Biochemist: The target is the thiamine biosynthesis protein ThiS from Flexivirga: MHEVTVRYWAAAQAAAGTHEERLTAADLGQLRDAALHAHPGLESVLRMSSFLLDGRRVDGSAALPADSIVEVLPPFAGG

The starting nanobody, numbered sequentially along its chain, is: QVQLVESGGGLVQAGGSLRLSCAASGFSVDDSAAYWYRQAPGKEREWVAAIVGGRGRIRYADSVKGRFTISRDNAKNTVYLQMNSLKPEDTAVYYCNVLFDTPYGDVGIYWGQGTQVTVSA

Here is the predicted structure of the unmutated complex.
Amino acid sequence: MHEVTVRYWAAAQAAAGTHEERLTAADLGQLRDAALHAHPGLESVLRMSSFLLDGRRVDGSAALPADSIVEVLPPFAGG
Amino acid sequence: QVQLVESGGGLVQAGGSLRLSCAASGFSVDDSAAYWYRQAPGKEREWVAAIVGGRGRIRYADSVKGRFTISRDNAKNTVYLQMNSLKPEDTAVYYCNVLFDTPYGDVGIYWGQGTQVTVSA
Repeated sequence: MHEVTVRYWAAAQAAAGTHEERLTAADLGQLRDAALHAHPGLESVLRMSSFLLDGRRVDGSAALPADSIVEVLPPFAGG
Repeated sequence: QVQLVESGGGLVQAGGSLRLSCAASGFSVDDSAAYWYRQAPGKEREWVAAIVGGRGRIRYADSVKGRFTISRDNAKNTVYLQMNSLKPEDTAVYYCNVLFDTPYGDVGIYWGQGTQVTVSA
């Protein structure tokens, strides 16, 4: 079972109602789906956000190692 | 004013050790997400290690596991990278990158200026 830590920043934090949670996901696509299922209010924010895997930008269906850390950065946060 | 200052780089023989520091000012590293990256000449910048959140969750790139240790001293507002068993392929400029909550409810993202590590054979 692939659990990862997801951290929400700025507008994503507000929409999720939490800064950090654990989700089951083996890739970035599964992570988006799990986060949206847990927090339906994230829909537009997730669509506009960039993602860092252990500090490295990732996109698409990038694989997520177990216990890795994903940062969710809405566009206003930059980089 | 937010600043990140890396230090501790230098020239060292293969097998040697260095400790890099990333001293922060203008925000607290306590609940931050801190990352070390490195960039060798002509190569893309690559992630090395992370220490994240108030609990200090730690991750390493495969190429450095067992040799490098990341840590954080909240009292000194500083993130460290202890590098042991250094190899010539570790030669690079090392950068710290920190994400933190600003007082305005957004995220600050800052990079240090880098510190050179050179490992001779």

Structural biologist: All structures and binding effects here are computed rather than measured.

Biochemist: Does I109S make this binder stickier to the target?

Structural biologist: No, it is predicted to be less sticky. Ile109 in CDR3 only grazes the target's Leu73, yet with serine no reliable pose emerges. So marginal a contact hardly explains the drop.

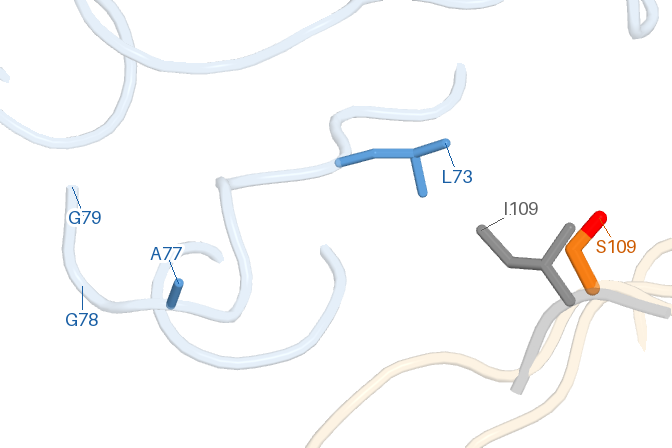
I109S near target Leu73, with the old side chain gray, the new one orange and target residues blue. These views use one predicted model apiece and draw its polar contacts as dashes; only those that persist from model to model count as bonds in the text.

Biochemist: Can I order A33S/L99K/V107M without losing binding?

Structural biologist: Yes, predicted binding improves greatly. In CDR1, Ala33 only brushes the target's Trp9 and Glu71, whereas Ser33 hydrogen-bonds to its Arg7 and Glu71. In CDR3, Lys99 and Met107 lie against target Trp9 and Leu73 like their predecessors, though position 99 stops packing on Glu71. The binder's Asp31 also gains a salt bridge to Arg7, while its Asp106 leaves target Phe76.

The new polar links plausibly help, but no single replacement can take the credit. This becomes the best design so far.

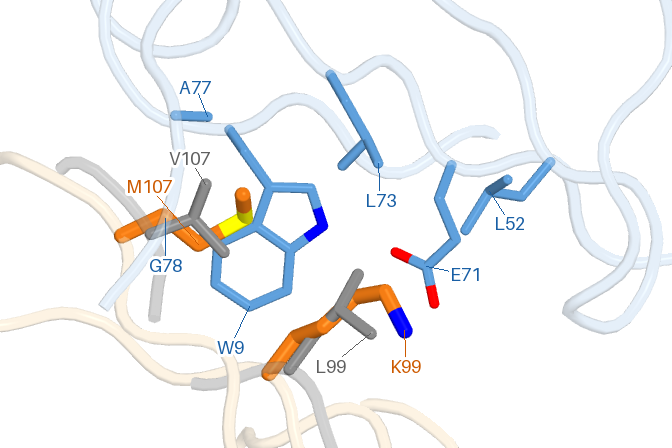
V107M and L99K beside target Trp9, Glu71 and Leu73.

Biochemist: Your verdict on R57K: tighter, looser or the same?

Structural biologist: Looser, by prediction. Arg57 in CDR2 hydrogen-bonds to the target's Thr5 and forms a salt bridge with its Glu20. Lysine gives up both and pairs with target Asp67, while staying near the like-charged Arg22. Arginine's broad, branched tip probably joins the original partners better.

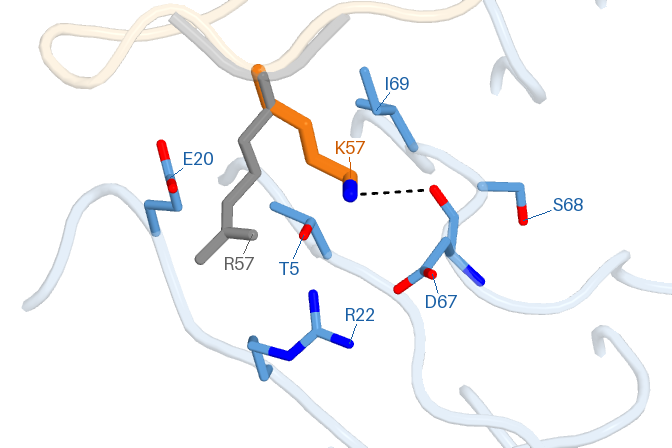
R57K among target Thr5, Glu20, Arg22 and Asp67.

Biochemist: What happens to binding if I introduce S33D?

Structural biologist: Predicted binding falls sharply, with no dependable pose. Serine's hydroxyl links the target's Arg7 and Glu71; aspartate might suit the arginine but would probably repel the glutamate.

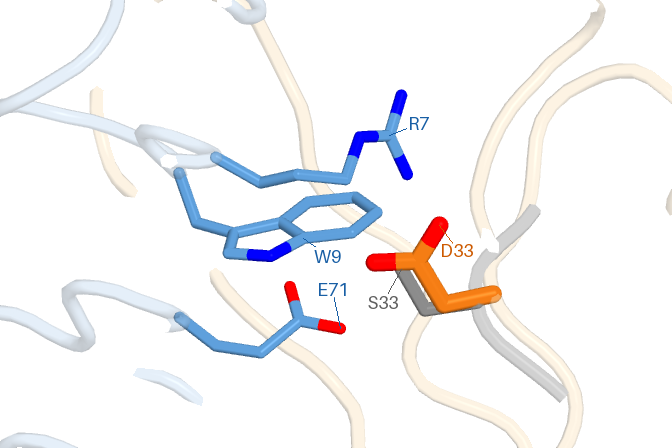
S33D overlaid on the earlier pose, with target Arg7 and Glu71.

Biochemist: Does G53L make it stickier?

Structural biologist: No, far less sticky in the model, which finds no convincing arrangement. Gly53 in CDR2 skims the target's Arg7 and Glu20. Leucine may crowd that charged pair or strain the loop.

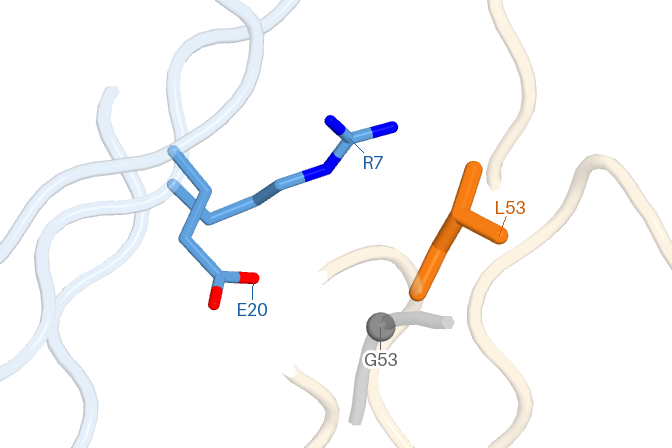
G53L beside target Arg7 and Glu20.

Biochemist: Can I order I109D without sacrificing binding?

Structural biologist: Yes, binding is expected to improve greatly. Neither isoleucine nor aspartate holds a steady target contact here, so contacts don't explain the gain. Nor is polarity alone an obvious answer, given serine's result in the starting design. This is now the best design so far, carrying A33S/L99K/V107M/I109D.

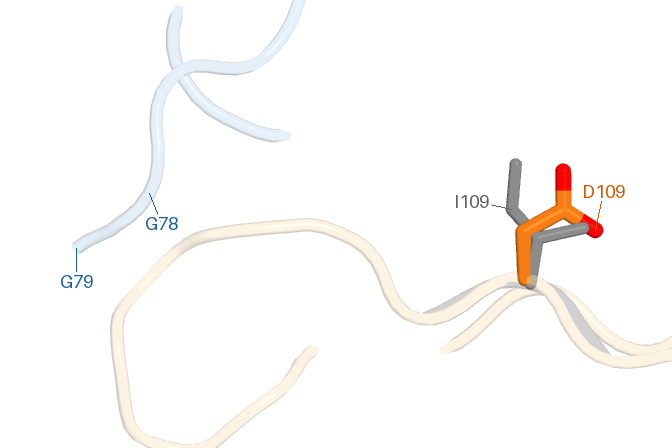
I109D with target Gly78 and Gly79.

Biochemist: Tighter, looser or the same for D31S/S32G/R57K?

Structural biologist: Much looser, computationally, and the pose is uncertain. The binder loses the charge that pairs Asp31 with target Arg7, the Ser32 side chain that grazes it, and the arginine that reaches target Glu20. R57K is already unfavorable alone, but I can't apportion the loss.

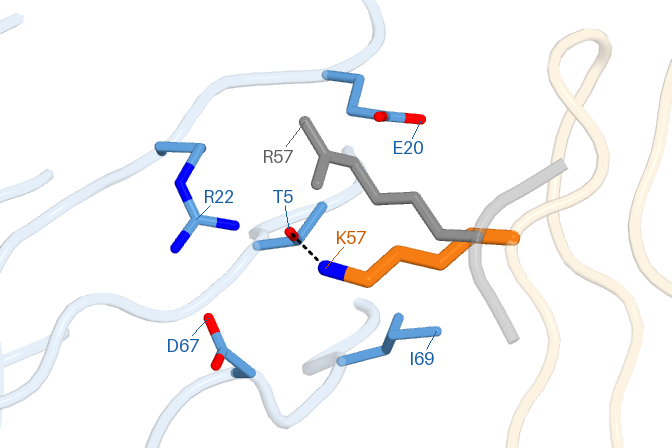
R57K with target Thr5, Glu20 and Arg22.

Biochemist: Suppose I introduce S32D. What happens?

Structural biologist: Modelled binding decreases steeply. Ser32 in CDR1 lightly touches the target's Arg7, but aspartate finds no steady partner. Over in CDR3, Lys99 leaves target Leu73, and Asp101 loses its hydrogen bond to target His19. Another acid beside the binder's Asp30 and Asp31 may unsettle the loops.

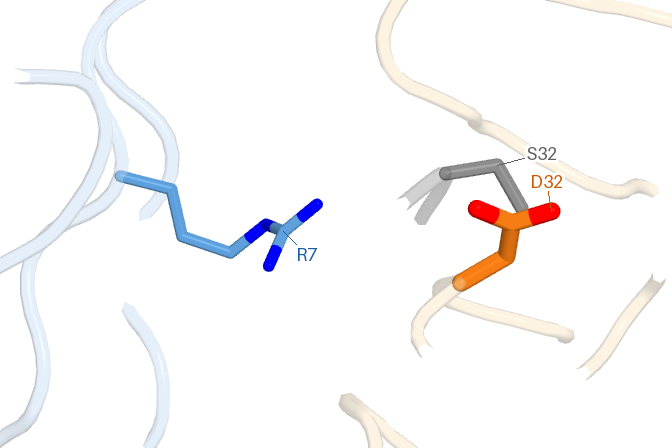
S32D near target Arg7.

Biochemist: Is the binder stickier with R59Q?

Structural biologist: No, it is predicted to be far less sticky. Arg59 in CDR2 rests against the target's Asp54, Asp67, Ser68 and Ile69, forming a salt bridge with Asp54. Glutamine still packs on Asp54 and Ile69 and hydrogen-bonds to Asp67's backbone, but the salt bridge goes. This acidic patch seems to need arginine's charge and reach.

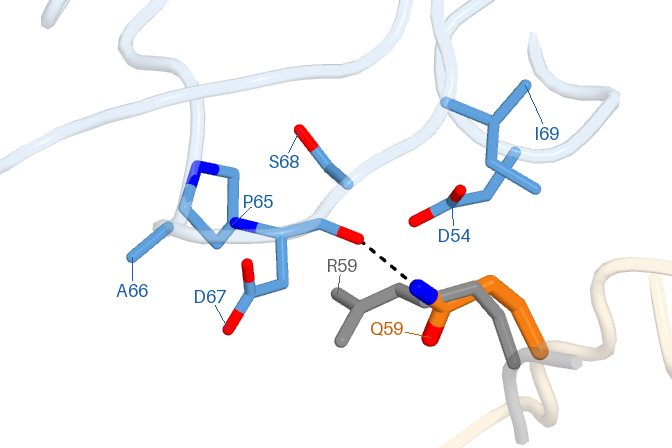
R59Q among target Asp54, Asp67, Ser68 and Ile69.

Biochemist: Can I order S28T/K99L/M107V and keep binding?

Structural biologist: No, expect a large drop. Position 28 in CDR1 makes no steady contact either way. Leu99 trades the target's Leu73 for Glu71, while Val107 still covers its Trp9 and Leu73. Further off, the binder's salt bridges to Arg7 and Glu20 vanish, as does its hydrogen bond to His19. Lys99 and Met107 may help seat the whole binder, though neither is tested alone.

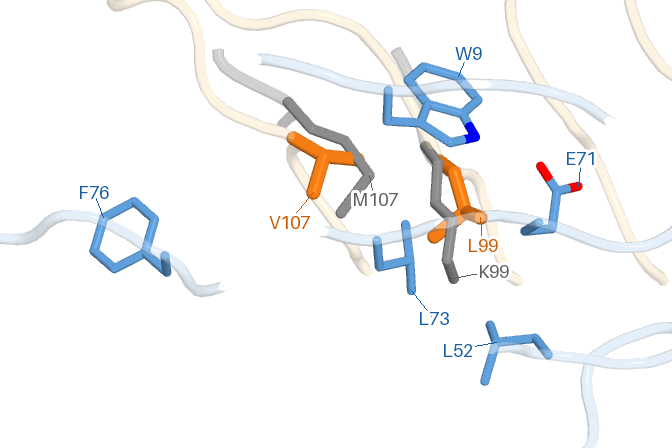
K99L and M107V by target Trp9, Glu71 and Leu73.

Biochemist: What's the verdict on S32H/K99R/D106T?

Structural biologist: Much looser in the prediction, with no trustworthy pose. Bulkier side chains replace Ser32, near target Arg7, and Lys99, against target Trp9 and Leu73. Threonine replaces Asp106 in CDR3, which rests on target Phe76. Crowding is possible, but the cause is unresolved.

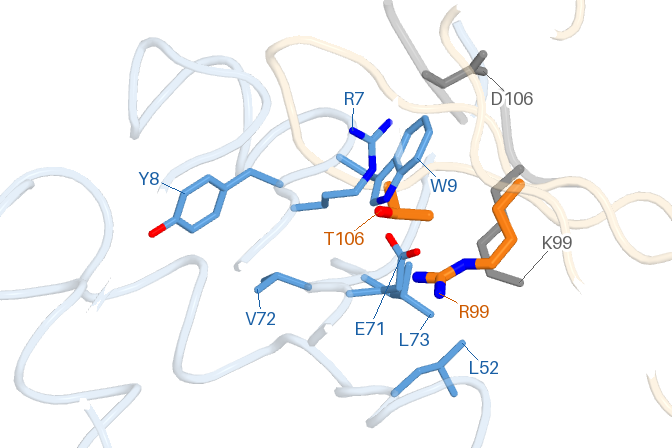
D106T and K99R overlaid on the earlier pose, with target Trp9, Glu71 and Leu73.

Biochemist: And if I introduce D31Q?

Structural biologist: Computed binding decreases greatly. Glutamine keeps the backbone hydrogen bond to the target's Arg7 but cannot form aspartate's salt bridge. The binder's Ser33 also loses its bond to Arg7 and packs on target Trp9. Asp31's charge probably holds that arginine in place for both.

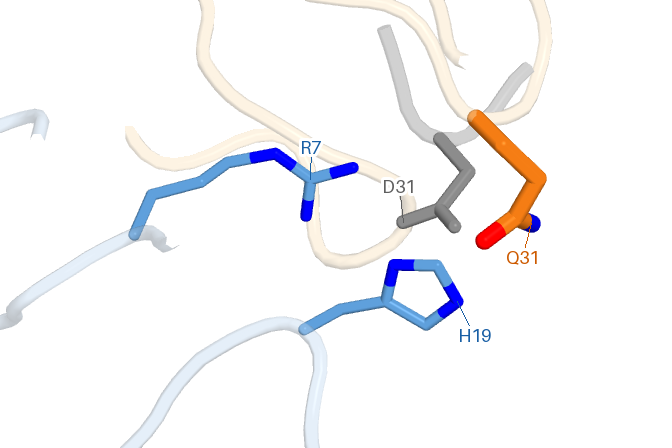
D31Q with target Arg7 and His19.

Biochemist: Does R55K/F100L/D101E make it stickier?

Structural biologist: No, less sticky by prediction. Lys55 in CDR2 loses arginine's faint contact with target Glu20, and Leu100 in CDR3 grazes target Trp9 much as phenylalanine does. Asp101 packs on Trp9 and hydrogen-bonds to target His19, whereas the longer glutamate bonds to target Gln13 instead. That exchange may be the cost, but it isn't isolated.

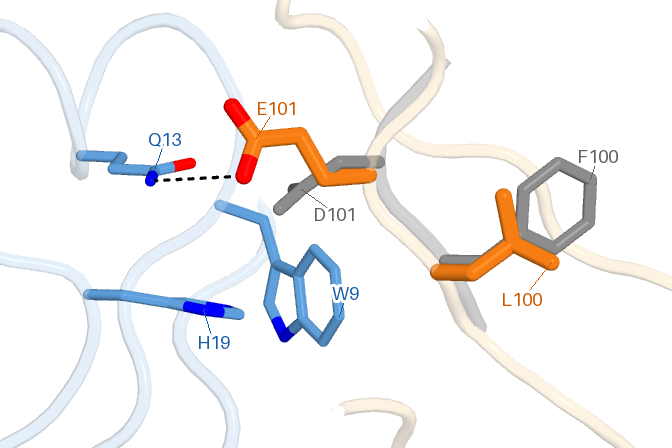
D101E and F100L near target Trp9, Gln13 and His19.

Biochemist: Can I order F100Y without worrying about binding?

Structural biologist: Yes, predicted binding holds about steady. Both rings only skim the target's Trp9, and the added hydroxyl gains no contact. The best design so far keeps phenylalanine.

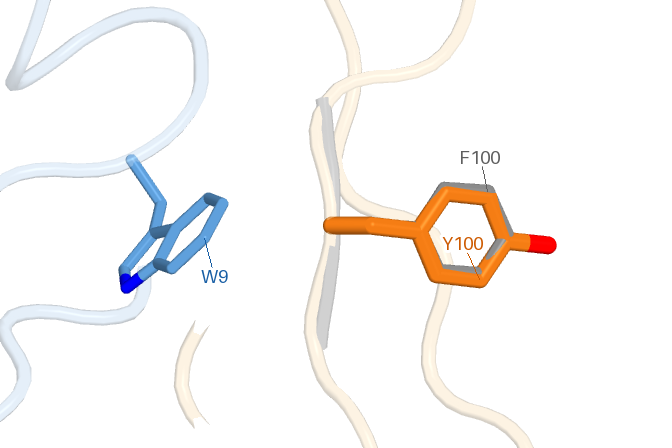
F100Y beside target Trp9.

Biochemist: Tighter, looser or the same with R59F/K99R/F100W?

Structural biologist: Far looser in the model, with no settled pose. Phenylalanine cannot reproduce Arg59's salt bridge to target Asp54, and the other two replacements add bulk near target Trp9. Any of them could contribute.

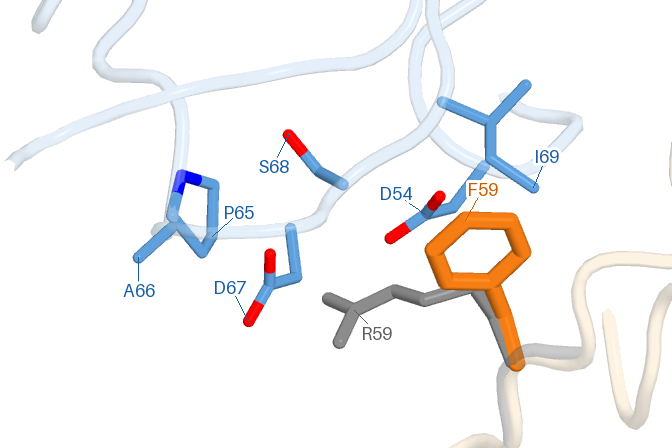
R59F overlaid on the earlier pose, with target Asp54, Asp67 and Ile69.

Biochemist: What happens if I introduce G53S/R59K/G105T?

Structural biologist: Expected binding falls sharply, and the placement is unreliable. Lysine keeps Arg59's charge but offers the target's Asp54 fewer hydrogen bonds. Two glycines also gain side chains: Gly53 near target Arg7 and Glu20, and Gly105 in CDR3 near target Ala10. Lost room or flexibility could matter too, so lysine alone can't be blamed.

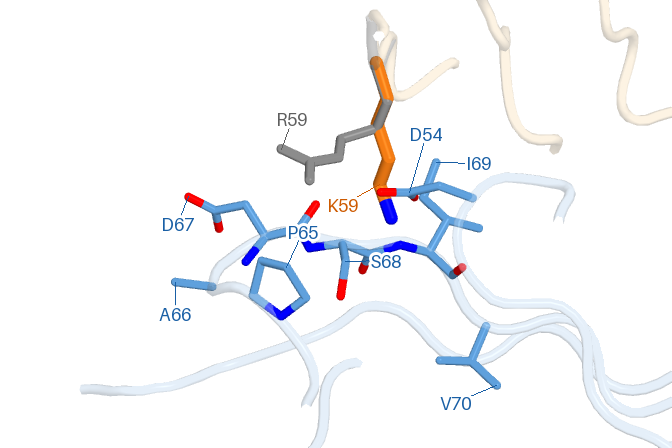
R59K overlaid on the earlier pose, with target Asp54, Asp67 and Ile69.

Biochemist: Is G53Y/R59H/F100W stickier?

Structural biologist: No, it is predicted to be much less sticky, without a credible pose. Histidine is shorter than Arg59 and mostly neutral, probably a poor partner for target Asp54. Tyr53 may crowd the target's Arg7 and Glu20, and Trp100 enlarges the ring by its Trp9. These effects can't be separated.

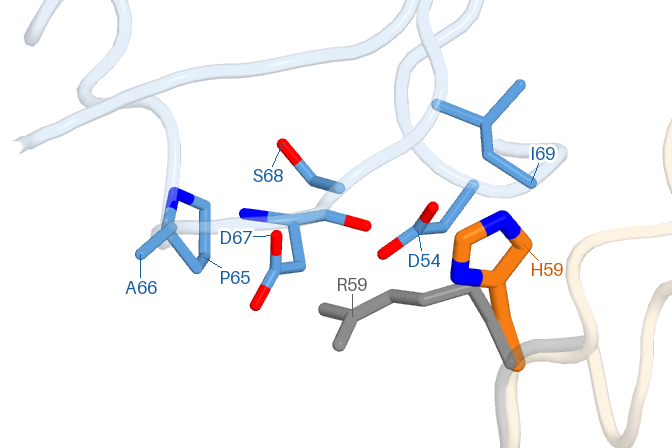
R59H overlaid on the earlier pose, with target Asp54, Asp67 and Ile69.

Biochemist: Can I order S33E without losing binding?

Structural biologist: No, modelled binding drops heavily, and no clear pose remains. Like aspartate, glutamate would bring negative charge beside the target's Glu71, with still more bulk. Serine's small, neutral hydroxyl apparently serves both Glu71 and target Arg7.

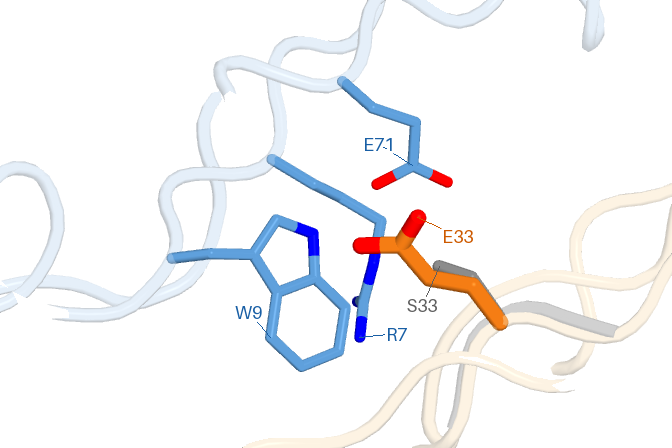
S33E overlaid on the earlier pose, with target Arg7 and Glu71.

Biochemist: Which design comes out best overall?

Structural biologist: The one carrying A33S/L99K/V107M/I109D, with a confidently modelled interface and far better predicted binding than the start: QVQLVESGGGLVQAGGSLRLSCAASGFSVDDSSAYWYRQAPGKEREWVAAIVGGRGRIRYADSVKGRFTISRDNAKNTVYLQMNSLKPEDTAVYYCNVKFDTPYGDMGDYWGQGTQVTVSA

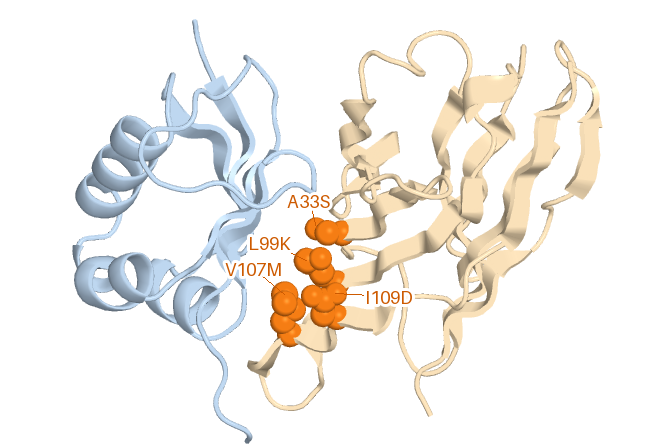
The whole final complex, target pale blue and binder pale orange, with side chains that differ from the start as orange spheres.

Biochemist: What does this target want from a binder?

Structural biologist: The predictions favor well-placed charges: the binder's Asp31 facing target Arg7, its Arg57 reaching Thr5 and Glu20, and its Arg59 on Asp54. They also favor a small hydroxyl, Ser33, linking target Arg7 and Glu71.

The long side chains of Lys99 and Met107 cover the target's Trp9 and Leu73, while Asp101 reaches its His19. Aspartate is favored at binder position 109 for unexplained reasons, and position 100 accepts phenylalanine or tyrosine. The binder's Tyr35, Tyr37 and Trp47 meet the target's Asp54–Gly55 loop, and its Val52 packs on Arg7 and Ile69, though none of these four is varied.

The predictions argue against acids at binder positions 32 and 33, bulk at 53, neutral replacements at 31 or 59, and lysine at 57, even though it preserves the charge.